User: What is the target, and where does the binder sit on it?

Expert: The target is a phosphohydrolase, or possibly one domain of it. The site is mostly helical, with some loops, and mixes hydrophobic and charged side chains.

User: Here is the target sequence: MKEDLSQFIGLSDSRLFHMRGVAYKSYELARNVFKMEEDKARSLFTMGLMHDFAYAFVENQTEHEHEGGRILELSGFNWAEAVFNHGDPDADNWTDELLILNLADMTTSPDGKPITIGQRLEDIENRYGTDSIQATKARKLNKRIKEELAKRNLIIPNL

And the starting three-helix minibinder: MSISEEQIERLRERLRRIREKAKRSSPSDRSEIFQEIADFIRDVLNAVDDGDDLVKVFFRIFR

In silico complex, binder last:
Amino acid sequence: MKEDLSQFIGLSDSRLFHMRGVAYKSYELARNVFKMEEDKARSLFTMGLMHDFAYAFVENQTEHEHEGGRILELSGFNWAEAVFNHGDPDADNWTDELLILNLADMTTSPDGKPITIGQRLEDIENRYGTDSIQATKARKLNKRIKEELAKRNLIIPNL
Amino acid sequence: MSISEEQIERLRERLRRIREKAKRSSPSDRSEIFQEIADFIRDVLNAVDDGDDLVKVFFRIFR
């Protein structure tokens, strides 16, 4: 019998691979879709890599977005607000950076492989149930991502 | 700019000390612990300017 007692547990290999995948996808979107300059795209690579780091420090998974964003704000990181708001379909102001992060997160598998949003939604539905809070939130997030892309006249093949 | 194995080990040790401090702290110390984590992150980001190097550092210090 083992009790998992550390408040500051390290990140699993799957989580690290996911964060790496989101980093590369964020960079790709920034450069190739949003046509951002290299220095900004590199900062969005860093945003993607760091977006889930707070899982190493918080026991409650539902707080990781807010606590991660708060810590990054204290560190002076420019995109801390995007990390704070990621995964929330109801966030008020969708900056380009928040859109990139949400899109990269929804097109990267839990273990870091490129996937479509459809495959990501199917995974979530299978894992948690179609009527779960997680699946409902993911469908709302996907809808909001598509709306925000349309507002910007951005086309992403095989989305 | 490349980061050395020695620098990575110092970062891992610093993170270990922050984690040990957090285990022994009360909830009222949360703000201080978060500031220590933030200072650590800022130092990592300032020391590593290449994305592939940053991935390597994350895998080494957070695993």

Expert: All structures and effects on binding here are computed, not measured. Swaps are always in the binder, and each variant is compared with the current lead, initially this starting design.

User: Take K23L with A38V. Lys23 grazes target Ser6, while Ala38, in helix 2, rests against target Ile71, Leu74 and Ser75. Would binding be unaffected?

Expert: No, predicted binding falls sharply. Leu23 finds no lasting partner. Val38 stays against the same patch, but binder Arg30 loses its salt bridge to target Glu67. The branched valine may push helix 2 out of place.

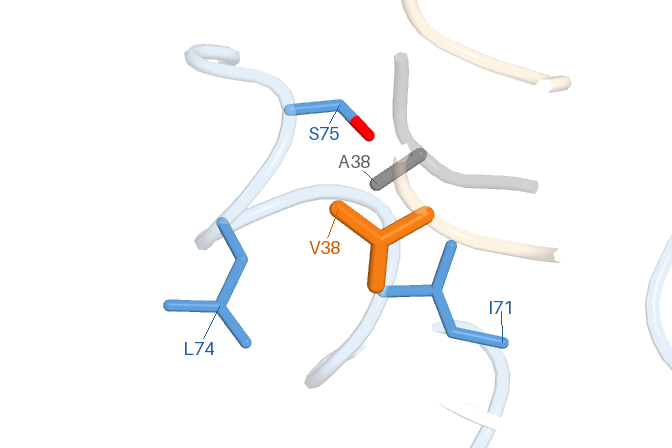
A38V beside target Ile71, Leu74 and Ser75, with the old side chain gray, the new one orange and target residues blue. In every panel, a dashed line is a polar contact in that particular model; the text follows the consensus of the predictions, so the two can differ.

User: Would you keep or drop I18L with E20R? Neither helix 1 residue touches the target consistently.

Expert: Keep it; predicted binding improves, making this the current lead. Leu18 only brushes target Phe57, and Arg20 target Leu5. Binder Arg42 gains a hydrogen bond to the backbone of target Ser75, but the swaps' own faint contacts don't explain the gain.

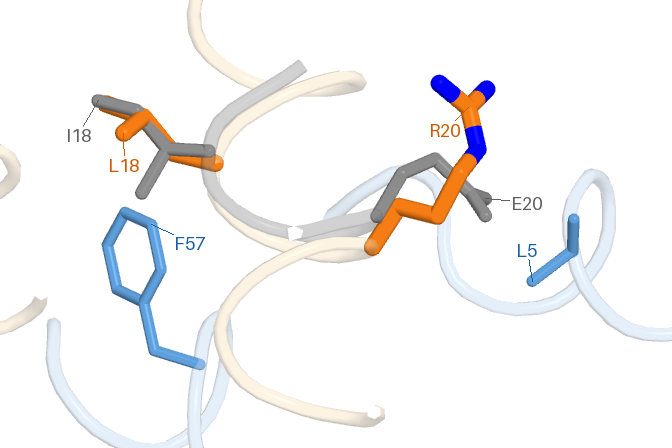
I18L and E20R near target Leu5 and Phe57, with the old binder overlaid on the new pose.

User: Is binding gained or reduced with A38L and R63Q? Ala38 sits on its Ile71 patch of the target, and the terminal Arg63 pairs with target Asp13 and touches Leu16.

Expert: Greatly reduced, in the prediction. Gln63 keeps both partners, with a hydrogen bond replacing the salt bridge. Leu38 loses target Ser75, and binder Arg30 and Phe34 let go of target Glu67. Crowding at 38 is plausible, though the lost charge could contribute.

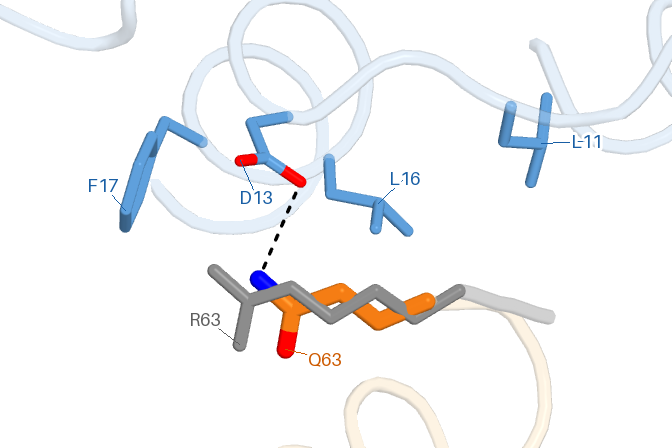
R63Q beside target Leu11, Asp13, Leu16 and Phe17.

User: What would you expect from G51P with F59H, in helix 3? Gly51 skims target Phe45; Phe59 lies against target Leu16, Phe17 and Arg20.

Expert: Probably no change in binding, so the lead stays. Pro51 meets target Arg42 and Phe45. His59 loses target Arg20 but hydrogen-bonds to Asp13, so gains and losses may cancel.

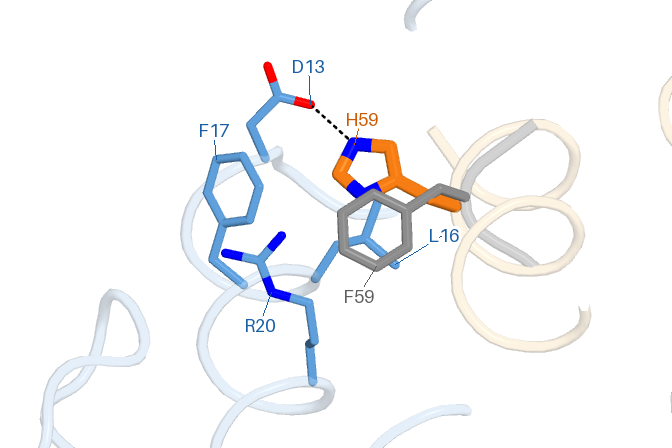
F59H among target Asp13, Leu16, Phe17 and Arg20.

User: In helix 2, Phe34 contacts target Glu67, Arg70 and Ile71, and Leu45 contacts target Met50. Would F34N with L45V leave binding unaffected?

Expert: No, predicted binding rises, and this becomes the current lead. Asn34 hydrogen-bonds to target Glu67 and still touches Ile71. Val45 nestles among target Thr46, Met50 and Phe77, and binder Ala38 gains a backbone hydrogen bond with target Ser75. Smaller side chains may seat the helix better, though neither swap is tested alone.

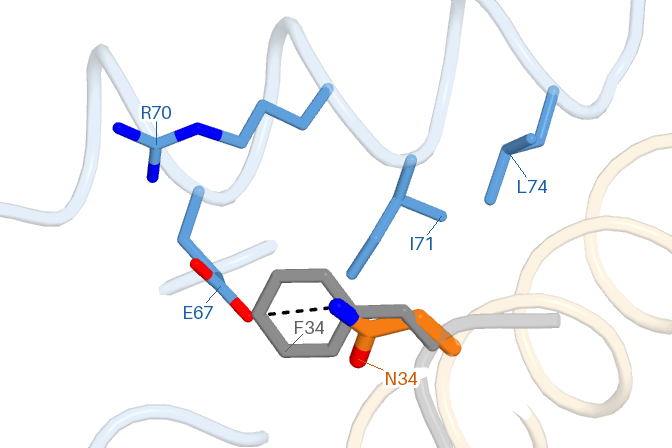
F34N beside target Glu67, Arg70, Ile71 and Leu74.

User: Keep or drop K23L with D49Q? Lys23 now has no regular partner, and Asp49, in a loop, makes a backbone hydrogen bond to target Arg42.

Expert: Either way; predicted binding holds, and the lead stays. Leu23 merely skims the target around Phe57. Gln49 preserves the bond, which needs no particular side chain. This also points to A38V as the likelier cause of the earlier drop.

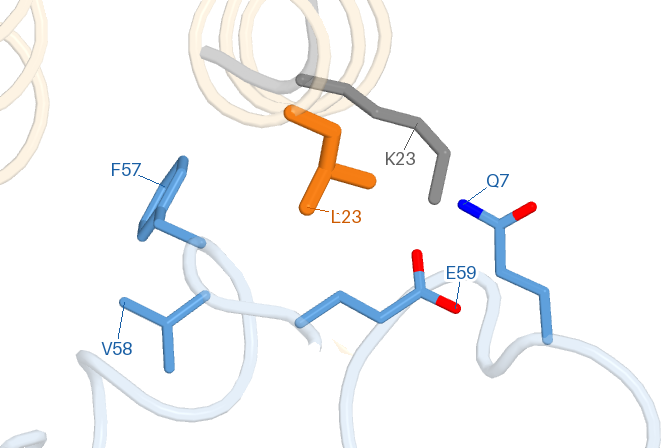
K23L near target Gln7, Phe57, Val58 and Glu59.

User: Is binding gained or reduced with N34Y and Q35R? Asn34 bonds to target Glu67 and touches Ile71; Gln35 grazes target Leu74.

Expert: Neither, as modelled, so they aren't adopted. Tyr34 keeps both partners and the hydrogen bond, while Arg35 remains peripheral. Position 34 apparently has room for a ring.

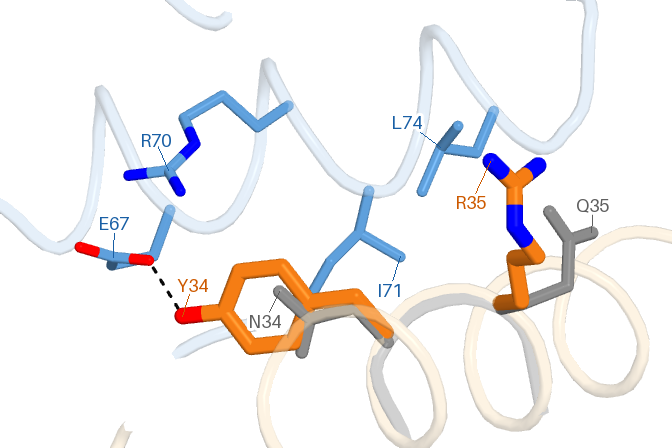
N34Y and Q35R near target Glu67, Arg70, Ile71 and Leu74.

User: What should N34Y do alongside F59L, which replaces the ring lying on target Leu16, Phe17 and Arg20?

Expert: Probably nothing to binding, and the lead stands. Tyr34 again bonds to target Glu67. Leu59 loses target Arg20 but covers Leu16 and Phe17, suggesting that an aliphatic side chain can serve here.

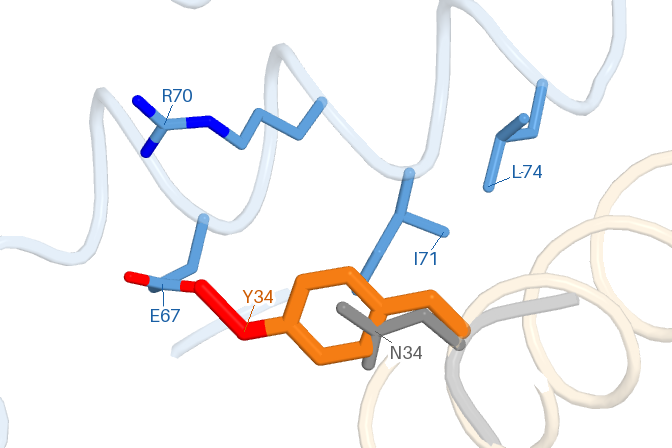
N34Y beside target Glu67, Arg70, Ile71 and Leu74.

User: Is binding indifferent to L54I with F59Q? Leu54 touches target Leu49, and Phe59 covers the target's Leu16 patch.

Expert: No, predicted binding drops. Ile54 retains target Leu49, but Gln59 reaches only Leu16. Binder Asp49 and Asp52 lose their hydrogen bonds to target Arg42 and Tyr24. A flexible amide may suit the greasy patch poorly, or isoleucine's branching may shift helix 3.

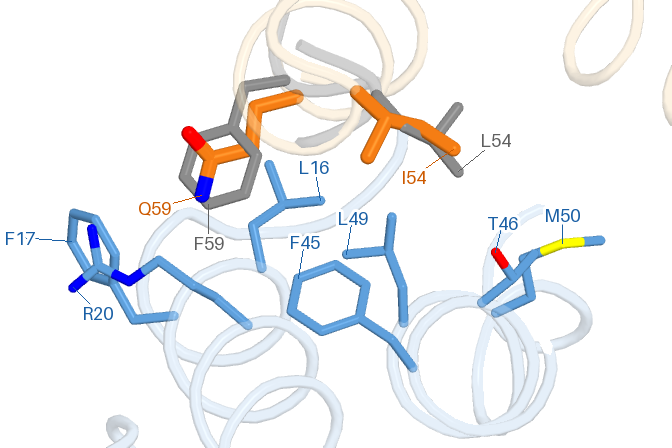
F59Q and L54I with target Leu16, Phe17, Arg20, Phe45, Thr46, Leu49 and Met50.

User: Would you keep R30H with D49N? Arg30 forms a salt bridge with target Glu67, and Asp49's backbone bonds to target Arg42.

Expert: Drop it; predicted binding suffers. His30 manages only a hydrogen bond to target Glu67, and Asn49 loses steady contact. Shorter and mostly uncharged, histidine is probably a poor substitute for arginine, though either swap could be responsible.

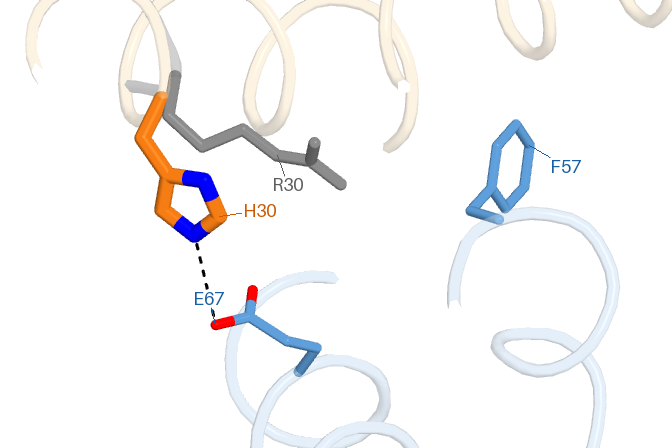
R30H near target Phe57 and Glu67.

User: Gained or reduced with R19I and F58T? Arg19 touches target Ile9, Gly10 and Phe57 and bonds to Ala56's backbone. Phe58 spans target Leu11, Leu16, Met19, Leu49 and Met50.

Expert: Neither; computed binding is about level, and the lead stays. Ile19 lies on target Phe8 and Phe57, while Thr58 retains only target Met50. The contacts don't explain why losing so much packing costs so little.

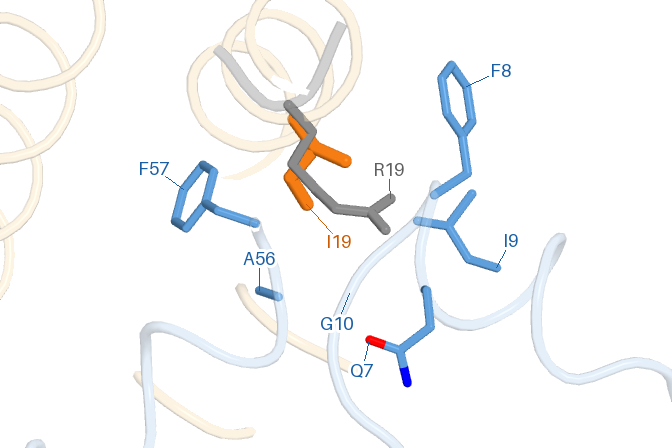
R19I near target Gln7, Phe8, Ile9, Gly10, Ala56 and Phe57.

User: What do you expect of A38I with D50H? Ala38 sits against target Ile71, Leu74 and Ser75, while Asp50 just brushes target Arg42.

Expert: Probably much weaker binding. His50 remains marginal. Ile38 loses target Ile71 and the backbone bond to Ser75, and binder Asn34 loses its grip too. Extra bulk at 38 again seems to pry helix 2 away.

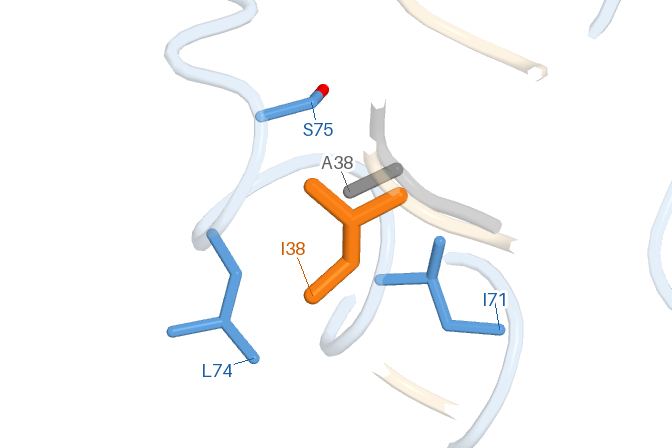
A38I beside target Ile71, Leu74 and Ser75.

User: Would R30H with N34W leave binding unchanged? Both original residues engage target Glu67, and Asn34 also touches target Ile71.

Expert: No, it is predicted to weaken. Trp34 keeps both partners and adds target Val58, but His30 has no stable contact. Both R30H variants fare worse, which suggests the salt bridge matters.

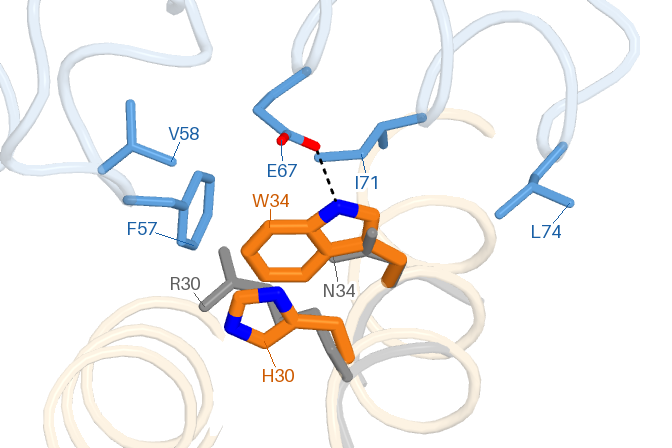
N34W and R30H near target Phe57, Val58, Glu67, Ile71 and Leu74.

User: Keep or drop K23Y with V55H? Lys23 has no steady partner; Val55 fits against target Arg20, Phe45 and Leu49.

Expert: Drop it; modelled binding declines. Tyr23 reaches target Phe8 and His55 keeps valine's neighbours, but the hydrogen bonds to target Arg42 and Tyr24 disappear. The larger, polar ring at 55 may displace the start of helix 3.

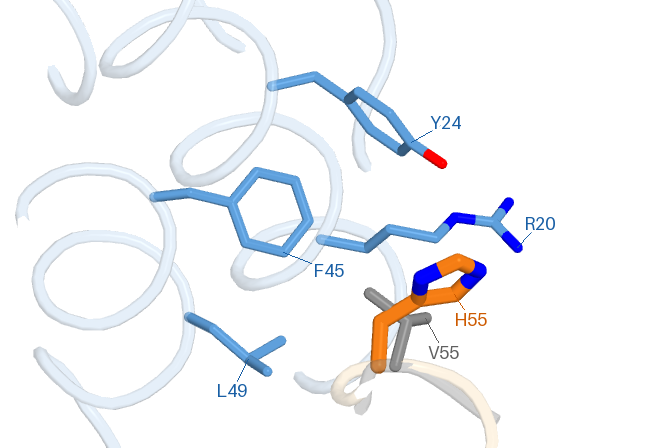
V55H among target Arg20, Tyr24, Phe45 and Leu49.

User: Is binding gained or reduced with A38G and F59L? Ala38 occupies the target's Ile71 patch, and Phe59 its Leu16 patch.

Expert: Neither, in the prediction, so the lead stands. Gly38 gives up packing but keeps the backbone bond to target Ser75, and Leu59 touches only target Leu16 this time. Close approach at 38 seems to matter more than side-chain contact.

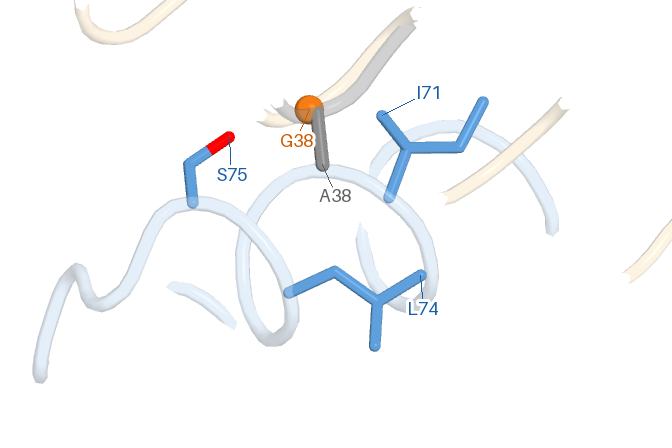
A38G beside target Ile71, Leu74 and Ser75.

User: What would D52L with L54F do? Asp52 hydrogen-bonds to target Tyr24, and Leu54 rests on target Leu49.

Expert: Probably weaken binding greatly. Leu52 cannot make that bond and hardly reaches the tyrosine. Phe54 spreads over target Thr46, Leu49 and Met50, while binder Val45 loses target Thr46 and Phe77. The missing bond, crowding by the ring, or both may be responsible.

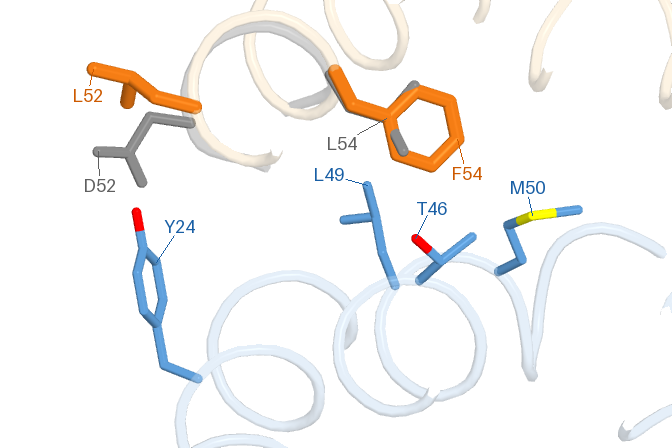
L54F and D52L near target Tyr24, Thr46, Leu49 and Met50.

User: Is it true that Q35I with I41Q leaves binding alone? Gln35 grazes target Leu74, and Ile41 contacts target Phe53.

Expert: No, predicted binding falls. Ile35 stays peripheral. Gln41 touches target Met50, Phe53 and Leu72 and bonds to Ser75, while binder Ala38 loses its own bond there. Burying an amide among hydrophobic residues probably costs more than the new contacts return.

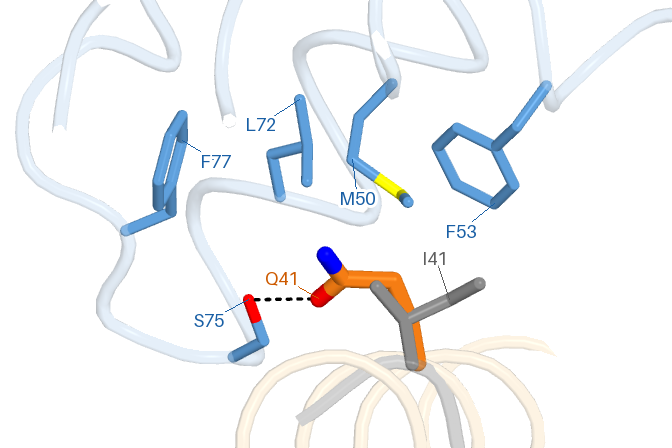
I41Q among target Met50, Phe53, Leu72, Ser75 and Phe77.

User: Would you keep L15V with A38M? Leu15 leans on target Phe57, and Ala38 on target Ile71, Leu74 and Ser75.

Expert: Drop it; expected binding is weaker. Val15 still touches target Phe57. Met38 adds target Leu72 but loses the backbone bond to Ser75. Its flexibility may explain why the drop is milder than with branched residues at 38.

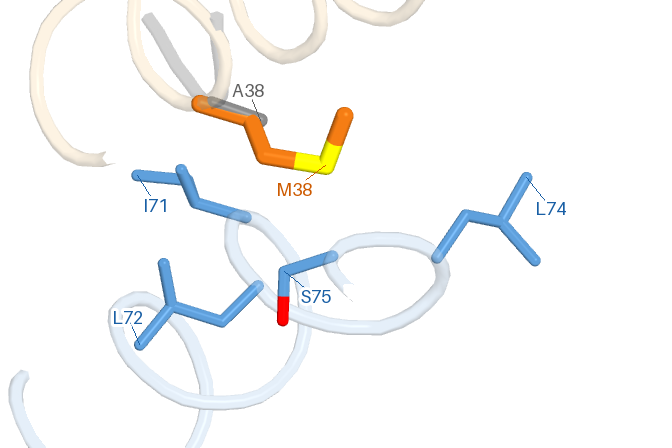
A38M beside target Ile71, Leu72, Leu74 and Ser75.

User: Gained or reduced with R19E and F59N? Arg19 lies along target Ile9, Gly10, Ala56 and Phe57; Phe59 covers target Leu16, Phe17 and Arg20.

Expert: Reduced, as modelled. Glu19 touches target Phe8 and Phe57 and bonds to Gly10's backbone. Asn59 retains only target Leu16. As with glutamine, an amide may suit that patch poorly, though the charge reversal at 19 could also hurt.

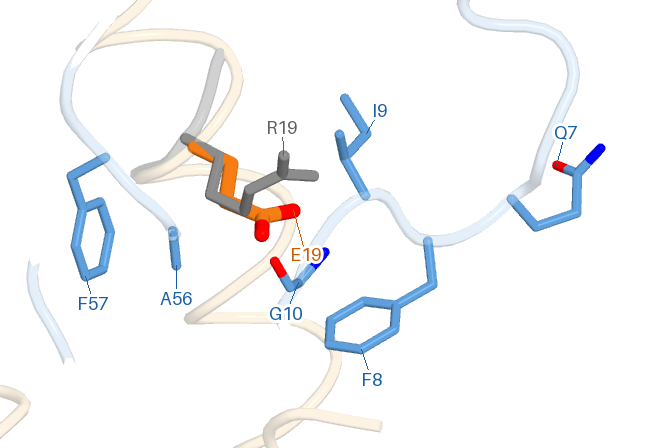
R19E near target Gln7, Phe8, Ile9, Gly10, Ala56 and Phe57.

User: Which design is best overall?

Expert: The one carrying I18L, E20R, F34N and L45V. It has a confidently modelled interface and is predicted to bind far better than the start.

Its sequence is: MSISEEQIERLRERLRRLRRKAKRSSPSDRSEINQEIADFIRDVVNAVDDGDDLVKVFFRIFR

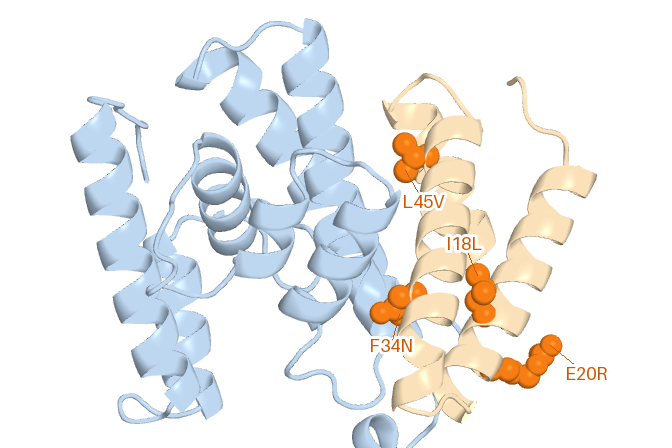
The whole final complex, with the target pale blue, the binder pale orange and side chains that differ from the start as orange spheres.

User: What does this target want from a binder?

Expert: The predictions favor a close-fitting hydrophobic face with polar anchors around it, though paired swaps make each position's role an inference.

In binder helix 2, they favor alanine or glycine at 38 against target Ile71, Leu74 and Ser75, and hydrophobic Ile41 and Val45 toward target Phe53, Met50 and Phe77. Target Glu67 is best met by arginine at 30 and a hydrogen-bonding residue at 34, such as asparagine or tyrosine.

In helix 3, they favor Asp52 bonding to target Tyr24, with Leu54 and compact Val55 on target Leu49. Position 59 accepts phenylalanine, leucine or histidine over target Leu16, and Arg63 beyond it pairs with target Asp13. Binder Phe58 packs widely but appears replaceable, as does Arg19 in helix 1.

The predictions argue against bulk at 38 above all, and also against amides at 41 or 59, rings at 54 or 55, and losing the anchors at 30 and 52. Extra contacts seem to help little when they disturb how the helices sit.